# Side-chain substitutions in a minibinder against cytidine deaminase

The target is cytidine deaminase from the Terrabacteria group.

Target sequence: MSGHLDEALIAVAQRAREHAYAPYSGYAVGAAVRTRSGRVFTGCNVENASYGATVCAERVALWKAVSEGERDFEAIAVVTLNGGSPCGPCRQVMAEFAPDMRVIIADVHGNARVTTVRELLPDRFKPEDVMGEEM

Starting binder sequence: SEREMLRRRIRYLIFKIKDAFRDGDYEQGRVFAKILVKVLRENGYSEELIERIKSALKDKHASPEEIIALVRQ

A model of the two together, with the target as the first chain:
């Protein structure tokens, strides 16, 4: 059951990604959140020349849902070129409303993995551990 | 203009990378660092300057504005 619903949500997120406004990074992101009532809300990232005004796809989708009175979320799909994880601010926004929501992280090639908002908030690694890899 | 857009892209990417590292999003920071390096190479920046920029990105005490100033040299 969830496999077909997950695939459908990814497809909706992938279509939303086509509307991304990412002239500065070129990194387009689409998101689609499904509420427990069965509604789906979409978003794409909207970049701004002033970086602080940029809004990620996940926040657009969630805030649209919240602004229409939805509070109970089942799953969110996030689609990027390479299957990157949601950013820190988006994880915090997801945790505010739905710590147990399933997070479907997909690339544009059909590869996907499933996690939860709770699992995305572990203790972080120190910067030197990450920066030791090739750039 | 193309030059103005390039400056905006570089600035955006530097802020994105530094915020990602500050927030502990090291995977994201690395993704955008690779994008920045590609943009710099495609637009004629020397490998020597690119390495200095990469080193500054890794330095937690280097502000985005300081790195932007380095790029403009």
């Amino acid at each position: 059951m969830s496999g077909h619903l997950d695939e459908a949500l990814i497809a909706v997120a992938q279509r939303a990604r086509e509307h991304a406004y990412a002239p500065y990074s070129g990194y387009a992101v689409g998101a689609a959140v499904r509420t427990r009532s069965g509604r789906v809300f979409t978003g794409c990232n909207v970049e701004n020349a002033s970086y602080g005004a940029t809004v990620c796809a996940e926040r657009v989708a969630l805030w649209k849902a919240v602004s229409e009175g939805e509070r109970d979320f089942e799953a969110i799909a996030v689609v990027t070129l390479n299957g990157g994880s949601p950013c820190g601010p988006c994880r915090q926004v997801m945790a505010e409303f739905a710590p147990d929501m399933r997070v479907i992280i997909a690339d544009v090639h059909g590869n996907a993995r499933v996690t939860t908002v709770r699992e995305l908030l572990p203790d972080r690694f120190k910067p030197e551990d990450v920066m030791g890899e090739e750039m | 203009s193309e030059r103005e857009m390039l400056r905006r892209r570089i600035r955006y990417l530097i802020f994105k990378i530094k915020d990602a590292f500050r927030d502990g999003d090291y995977e994201q920071g690395r993704v955008f660092a690779k994008i920045l390096v590609k943009v710099l190479r495609e637009n004629g920046y020397s490998e020597e300057l690119i390495e200095r920029i990469k080193s500054a990105l890794k330095d937690k005490h280097a502000s985005p504005e300081e790195i932007i100033a380095l790029v403009r040299q």

All structures and substitution effects described here are computational predictions, not measurements.

## 1. Positions 8 and 13

Changing binder arginine 8 to lysine and leucine 13 to asparagine strengthens predicted binding. Both lie in helix 1. Lys8 keeps the contact with target Tyr24 and adds target Ala49. Asn13 still rests against target Ser25, and its amide makes a hydrogen bond to the target's Tyr24 backbone that a leucine side chain cannot.

The binder shifts: its Ile35 meets target Ser25, its Arg9 gives up a bond to the target's Tyr24 backbone, and its Lys58 leaves target Met135. Neither substitution can be credited alone, and both enter the parent sequence, on which the next variant is built.

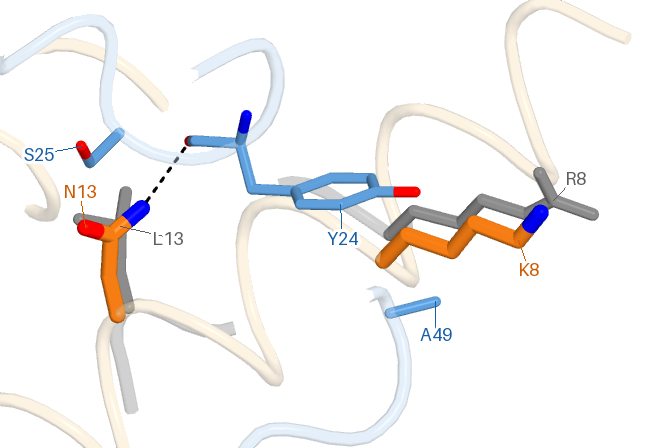
Arginine 8 to lysine and leucine 13 to asparagine, with old side chains gray, new ones orange, and target Tyr24, Ser25 and Ala49 blue. Throughout, dashed lines are the polar contacts of just the one model drawn; the text goes by what most predictions agree on, which may be fewer bonds.

## 2. Position 28

Glutamine 28 to asparagine, in binder helix 2, is computed to be favorable. In the parent sequence, glutamine only grazes target Ser85 and Cys87. With asparagine the binder repositions and hydrogen-bonds to the Ser85 backbone, suggesting that the shorter amide better fits this loop. The substitution is kept.

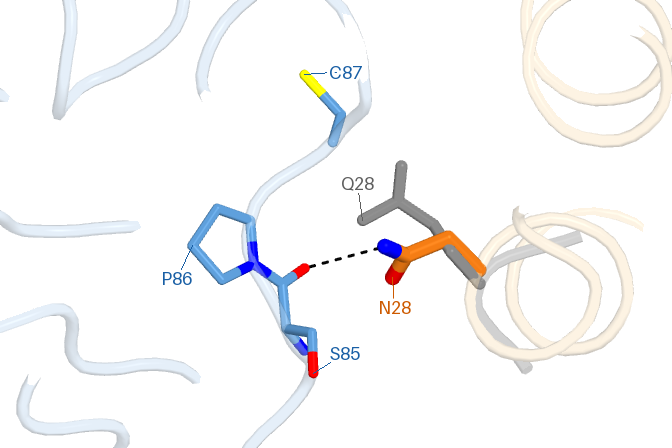
Glutamine 28 to asparagine, beside target Ser85, Pro86 and Cys87.

## 3. Positions 28 and 32

With asparagine 28 to serine and phenylalanine 32 to valine, the design is much less likely to bind, by the model. Binder Ser28 bonds to target Tyr27 and Asn82 in place of the Ser85 backbone. Valine loses the phenyl ring's packing against target Ser25 and Tyr27. Either change could be responsible, and neither is kept.

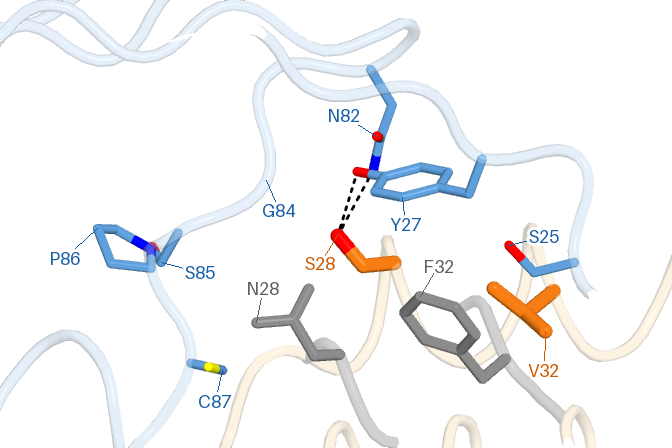
Asparagine 28 to serine and phenylalanine 32 to valine, with target residues including Ser25, Tyr27, Asn82 and Ser85.

## 4. Position 55

Serine 55 to alanine leaves predicted binding essentially unchanged. Neither side chain makes a lasting target contact from this site in binder helix 3, and the parent sequence retains serine.

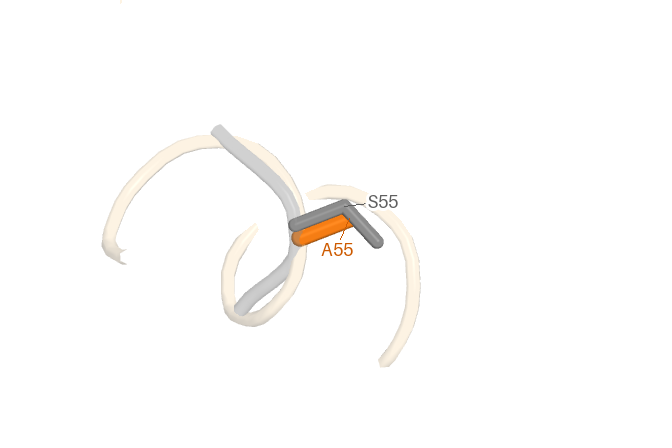
Serine 55 to alanine, with no target residue near enough to draw.

## 5. Positions 8 and 9

Lysine 8 to tyrosine with arginine 9 to leucine is predicted to destabilize the complex greatly. Both original binder residues lie against target Tyr24, where long, flexible chains may fit more easily than a ring or branch. The variant cannot be placed reliably, so its contacts are unknown. It is discarded.

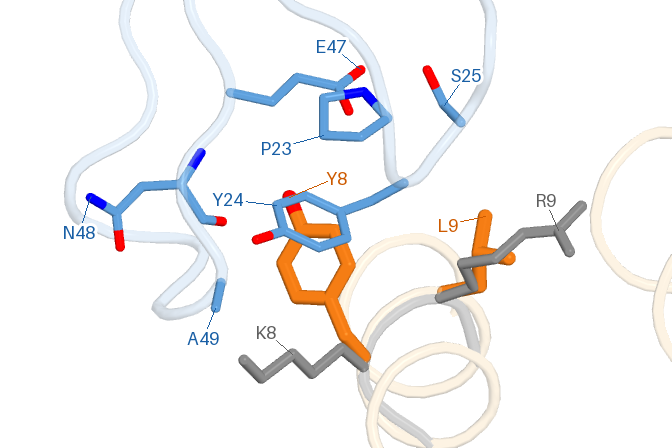
Lysine 8 to tyrosine and arginine 9 to leucine, overlaid on the earlier pose near target Tyr24, Ala49 and their neighbors.

## 6. Position 31

The predicted effect of valine 31 to isoleucine is about neutral. Both hydrophobic side chains sit against target Tyr27. Binder Glu27 gains a hydrogen bond to the target's Ser85 backbone without evident benefit, and valine stays.

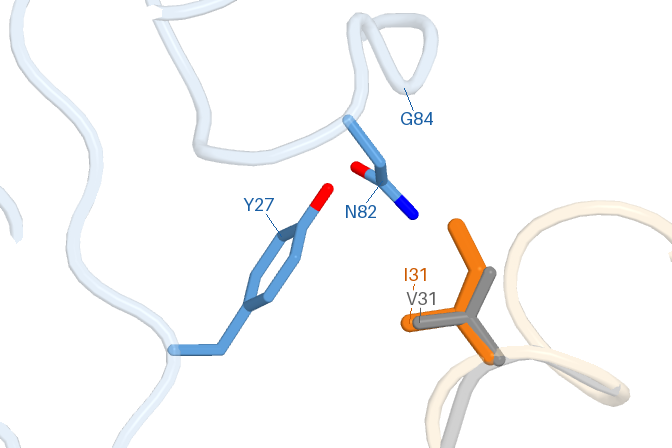
Valine 31 to isoleucine near target Tyr27, Asn82 and Gly84, with the old binder overlaid on the new pose.

## 7. Position 32

Phenylalanine 32 to valine alone makes predicted binding much weaker. Valine appears too short to reach target Ser25 and Tyr27, and a new hydrogen bond from binder Tyr12 to target Thr54 does not compensate. This substitution could by itself account for variant 3. Phenylalanine is retained.

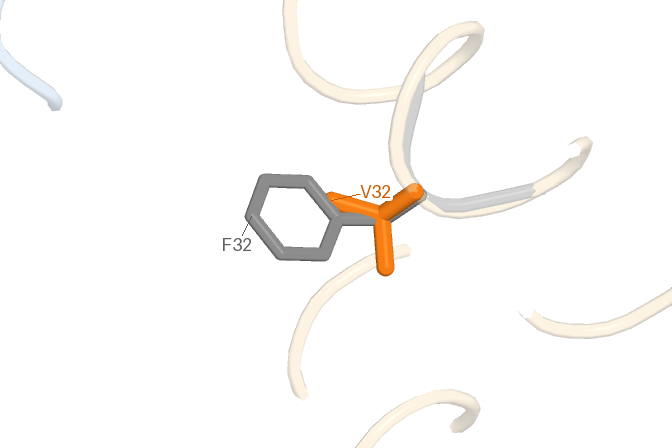
Phenylalanine 32 to valine, with the old binder overlaid on the new pose and no target residue within drawing range.

## 8. Positions 5 and 28

Methionine 5 to arginine with asparagine 28 to tyrosine is computed to be highly unfavorable. Binder position 5 leaves target Tyr24 and only brushes Pro23, while Tyr28 trades the bond to target Ser85 for contact with Cys87. The binder moves, and its Asp25 gains a backbone hydrogen bond to target Gly88 and a salt bridge with target Arg91. These gains apparently cannot offset the losses, and the parent sequence stands.

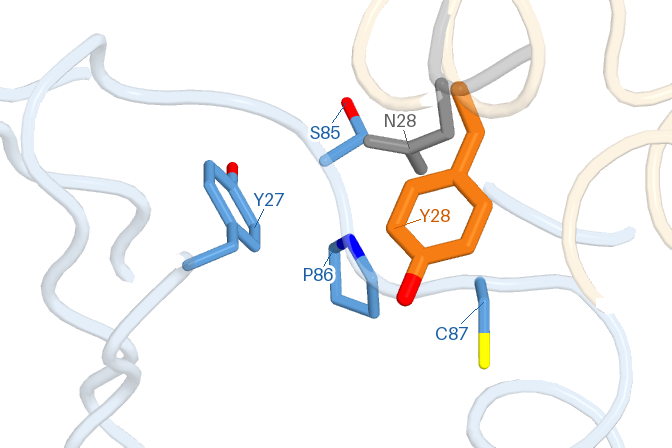
Asparagine 28 to tyrosine, with target Tyr27, Ser85, Pro86 and Cys87.

## 9. Positions 16 and 28

Lysine 16 to arginine with asparagine 28 to aspartate has a negative predicted effect. Arginine preserves the contact with target Tyr51, but aspartate loses the bond to the target's Ser85 backbone and scarcely reaches Cys87. Aspartate matches asparagine in size yet is charged and lacks its hydrogen-bond donor, a plausible cause that this pairing does not isolate. The pair is dropped.

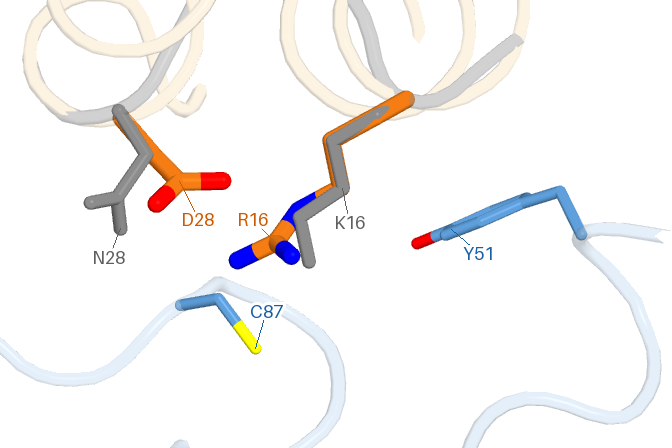
Lysine 16 to arginine and asparagine 28 to aspartate near target Tyr51 and Cys87, with the old binder overlaid on the new pose.

## 10. Positions 9 and 32

Arginine 9 to serine with phenylalanine 32 to asparagine sharply weakens predicted binding. Binder Ser9 still touches target Tyr24 and adds a bond to its backbone, whereas Asn32 loses hold of target Ser25 and Tyr27. Given variant 7, the missing ring is the likelier cause. Neither substitution is adopted.

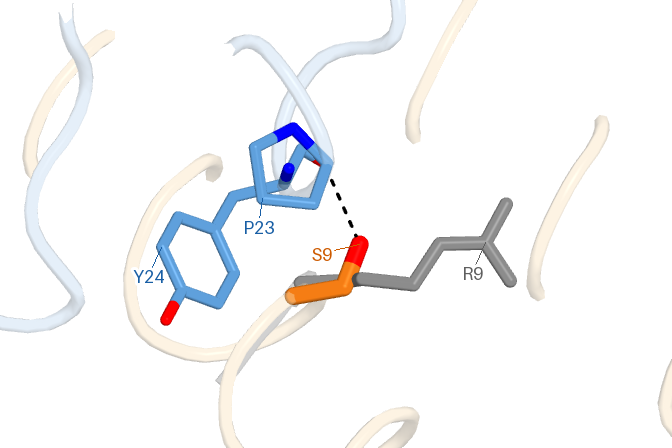
Arginine 9 to serine, beside target Pro23 and Tyr24.

## 11. Positions 16, 19, 31 and 48

This variant combines lysine 16 to arginine, aspartate 19 to alanine, valine 31 to isoleucine and glutamate 48 to alanine, and is predicted to stabilize the complex. Binder Arg16 and Ala19 remain against target Tyr51, although the aspartate's hydrogen bond to it disappears. As in variant 6, binder Ile31 meets target Tyr27 and binder Glu27 bonds to the target's Ser85 backbone. Position 48, in helix 3, has no persistent contact before or after.

The contacts do not clearly explain the gain, though alanine may suit the tyrosine ring better than a carboxylate does. All four substitutions join the parent sequence.

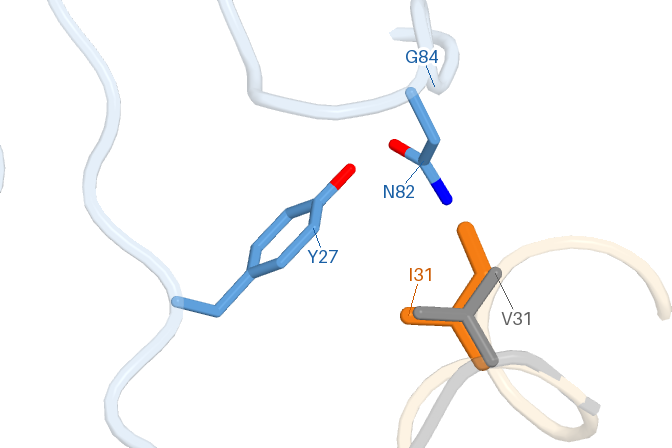
Valine 31 to isoleucine, with target Tyr27, Asn82 and Gly84.

## 12. Positions 12 and 25

Tyrosine 12 to glutamine with aspartate 25 to glutamate yields a design far less likely to bind, by the model. Binder Tyr12 spans target Tyr24, Ser25, Glu47, Tyr51 and Thr54, whereas the binder's loop residue Asp25 only skims target Pro86, Cys87 and Gly88. Removing the central ring probably matters more, but there is no dependable model of the new complex to check. The variant is set aside.

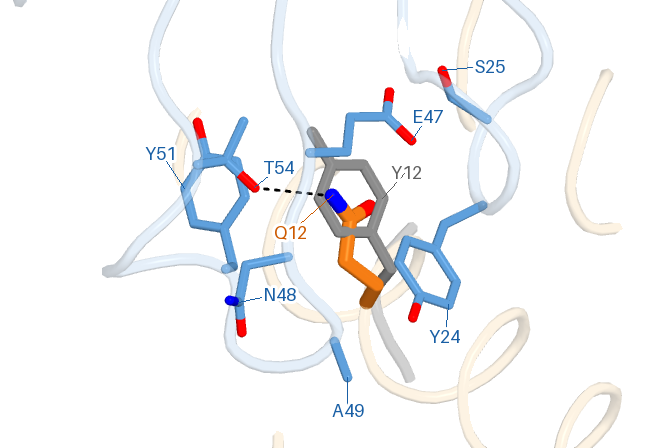
Tyrosine 12 to glutamine, among target residues including Tyr24, Ser25, Glu47, Tyr51 and Thr54.

## 13. Positions 25 and 32

For aspartate 25 to asparagine with phenylalanine 32 to tryptophan, the predicted effect is strongly negative. Binder position 25 stays peripheral, while Trp32 keeps target Tyr27 but loses Ser25. Binder Asn13, Ala19 and Glu27 also lose contacts, even as Arg16 gains a salt bridge with target Glu47. The larger ring may disturb the fit, although it is not tested alone. The parent sequence is unchanged.

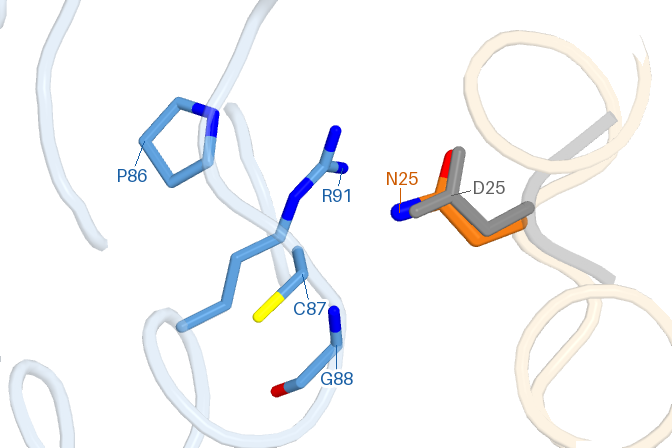
Aspartate 25 to asparagine, near target Pro86, Cys87, Gly88 and Arg91.

## 14. Position 16

Arginine 16 to leucine is computed to be very unfavorable. Leucine still touches target Tyr51, but binder Asn13, Glu27 and Ile31 lose interactions with target Ser25, Ser85 and Tyr27, respectively. A long, positive side chain, whether lysine or arginine, may help seat the binder near target Glu47. Arginine stays.

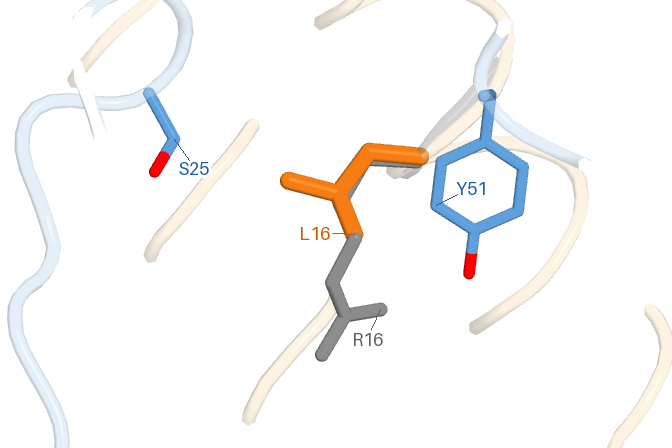
Arginine 16 to leucine near target Ser25 and Tyr51, with the old binder overlaid on the new pose.

## 15. Position 35

After isoleucine 35 to valine, in binder helix 2, predicted binding is weaker. Isoleucine reaches both target Ser25 and Tyr27, while valine, one carbon smaller, reaches only Ser25. The lost packing probably explains the cost, and isoleucine is retained.

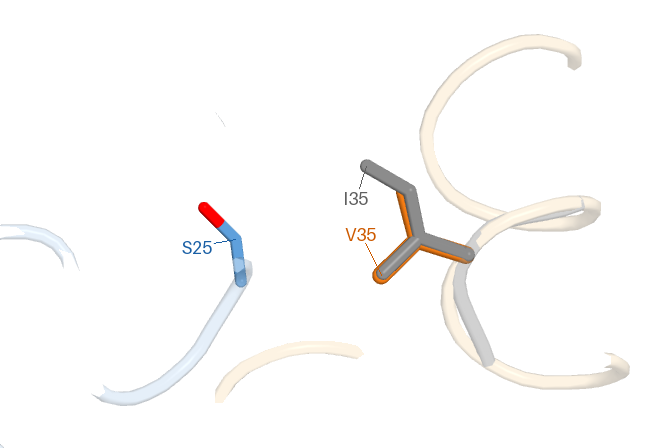
Isoleucine 35 to valine beside target Ser25, with the old binder overlaid on the new pose.

## 16. Positions 8 and 28

Lysine 8 to glutamine with asparagine 28 to arginine is predicted to destabilize the complex severely. Binder Gln8 holds target Tyr24 but loses Ala49. Arg28 lies against target Cys87, and both it and binder Glu27 are left without bonds to target Ser85. The cost cannot be divided between the substitutions, and neither is kept.

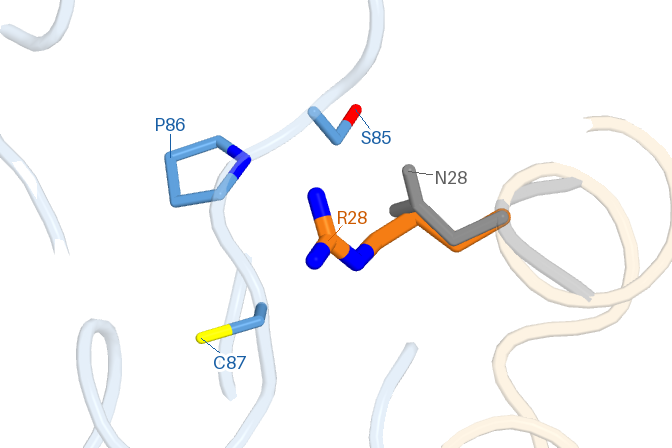
Asparagine 28 to arginine, with target Ser85, Pro86 and Cys87.

## What the target favors

Variant 11 is the best design overall, with far stronger predicted binding than the starting binder.

Final binder sequence: SEREMLRKRIRYNIFRIKAAFRDGDYENGRIFAKILVKVLRENGYSEALIERIKSALKDKHASPEEIIALVRQ

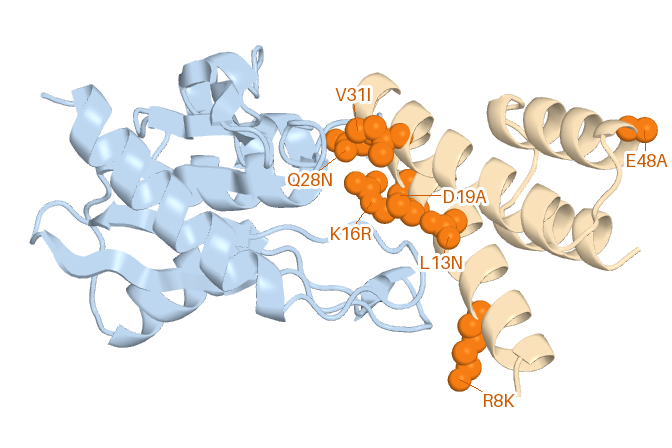
The final complex, with the target pale blue, the binder pale orange and side chains that differ from the start as orange spheres.

On binder helix 1, the predictions favor a central aromatic Tyr12, with Met5, Lys8 and Arg9 gathered around target Tyr24 and the Asn13 amide bonded to its backbone. Binder Phe15, Arg16 and Ala19 cover target Tyr51, and a long, basic side chain is preferred to leucine at position 16.

On helix 2, they favor phenylalanine at 32 and isoleucine at 35 against target Ser25 and Tyr27, with valine or isoleucine at 31. The short amide of binder Asn28, joined by Glu27, engages the target's Ser85 backbone.

The predictions argue against shrinking binder positions 32 and 35. Tryptophan at 32 and replacements of Tyr12 or Asn28 also fare poorly, though only paired substitutions test them. An added polar contact is no assurance of improvement: the bond from binder Tyr12 to target Thr54 appears only in variants that lose packing elsewhere and have much weaker predicted binding.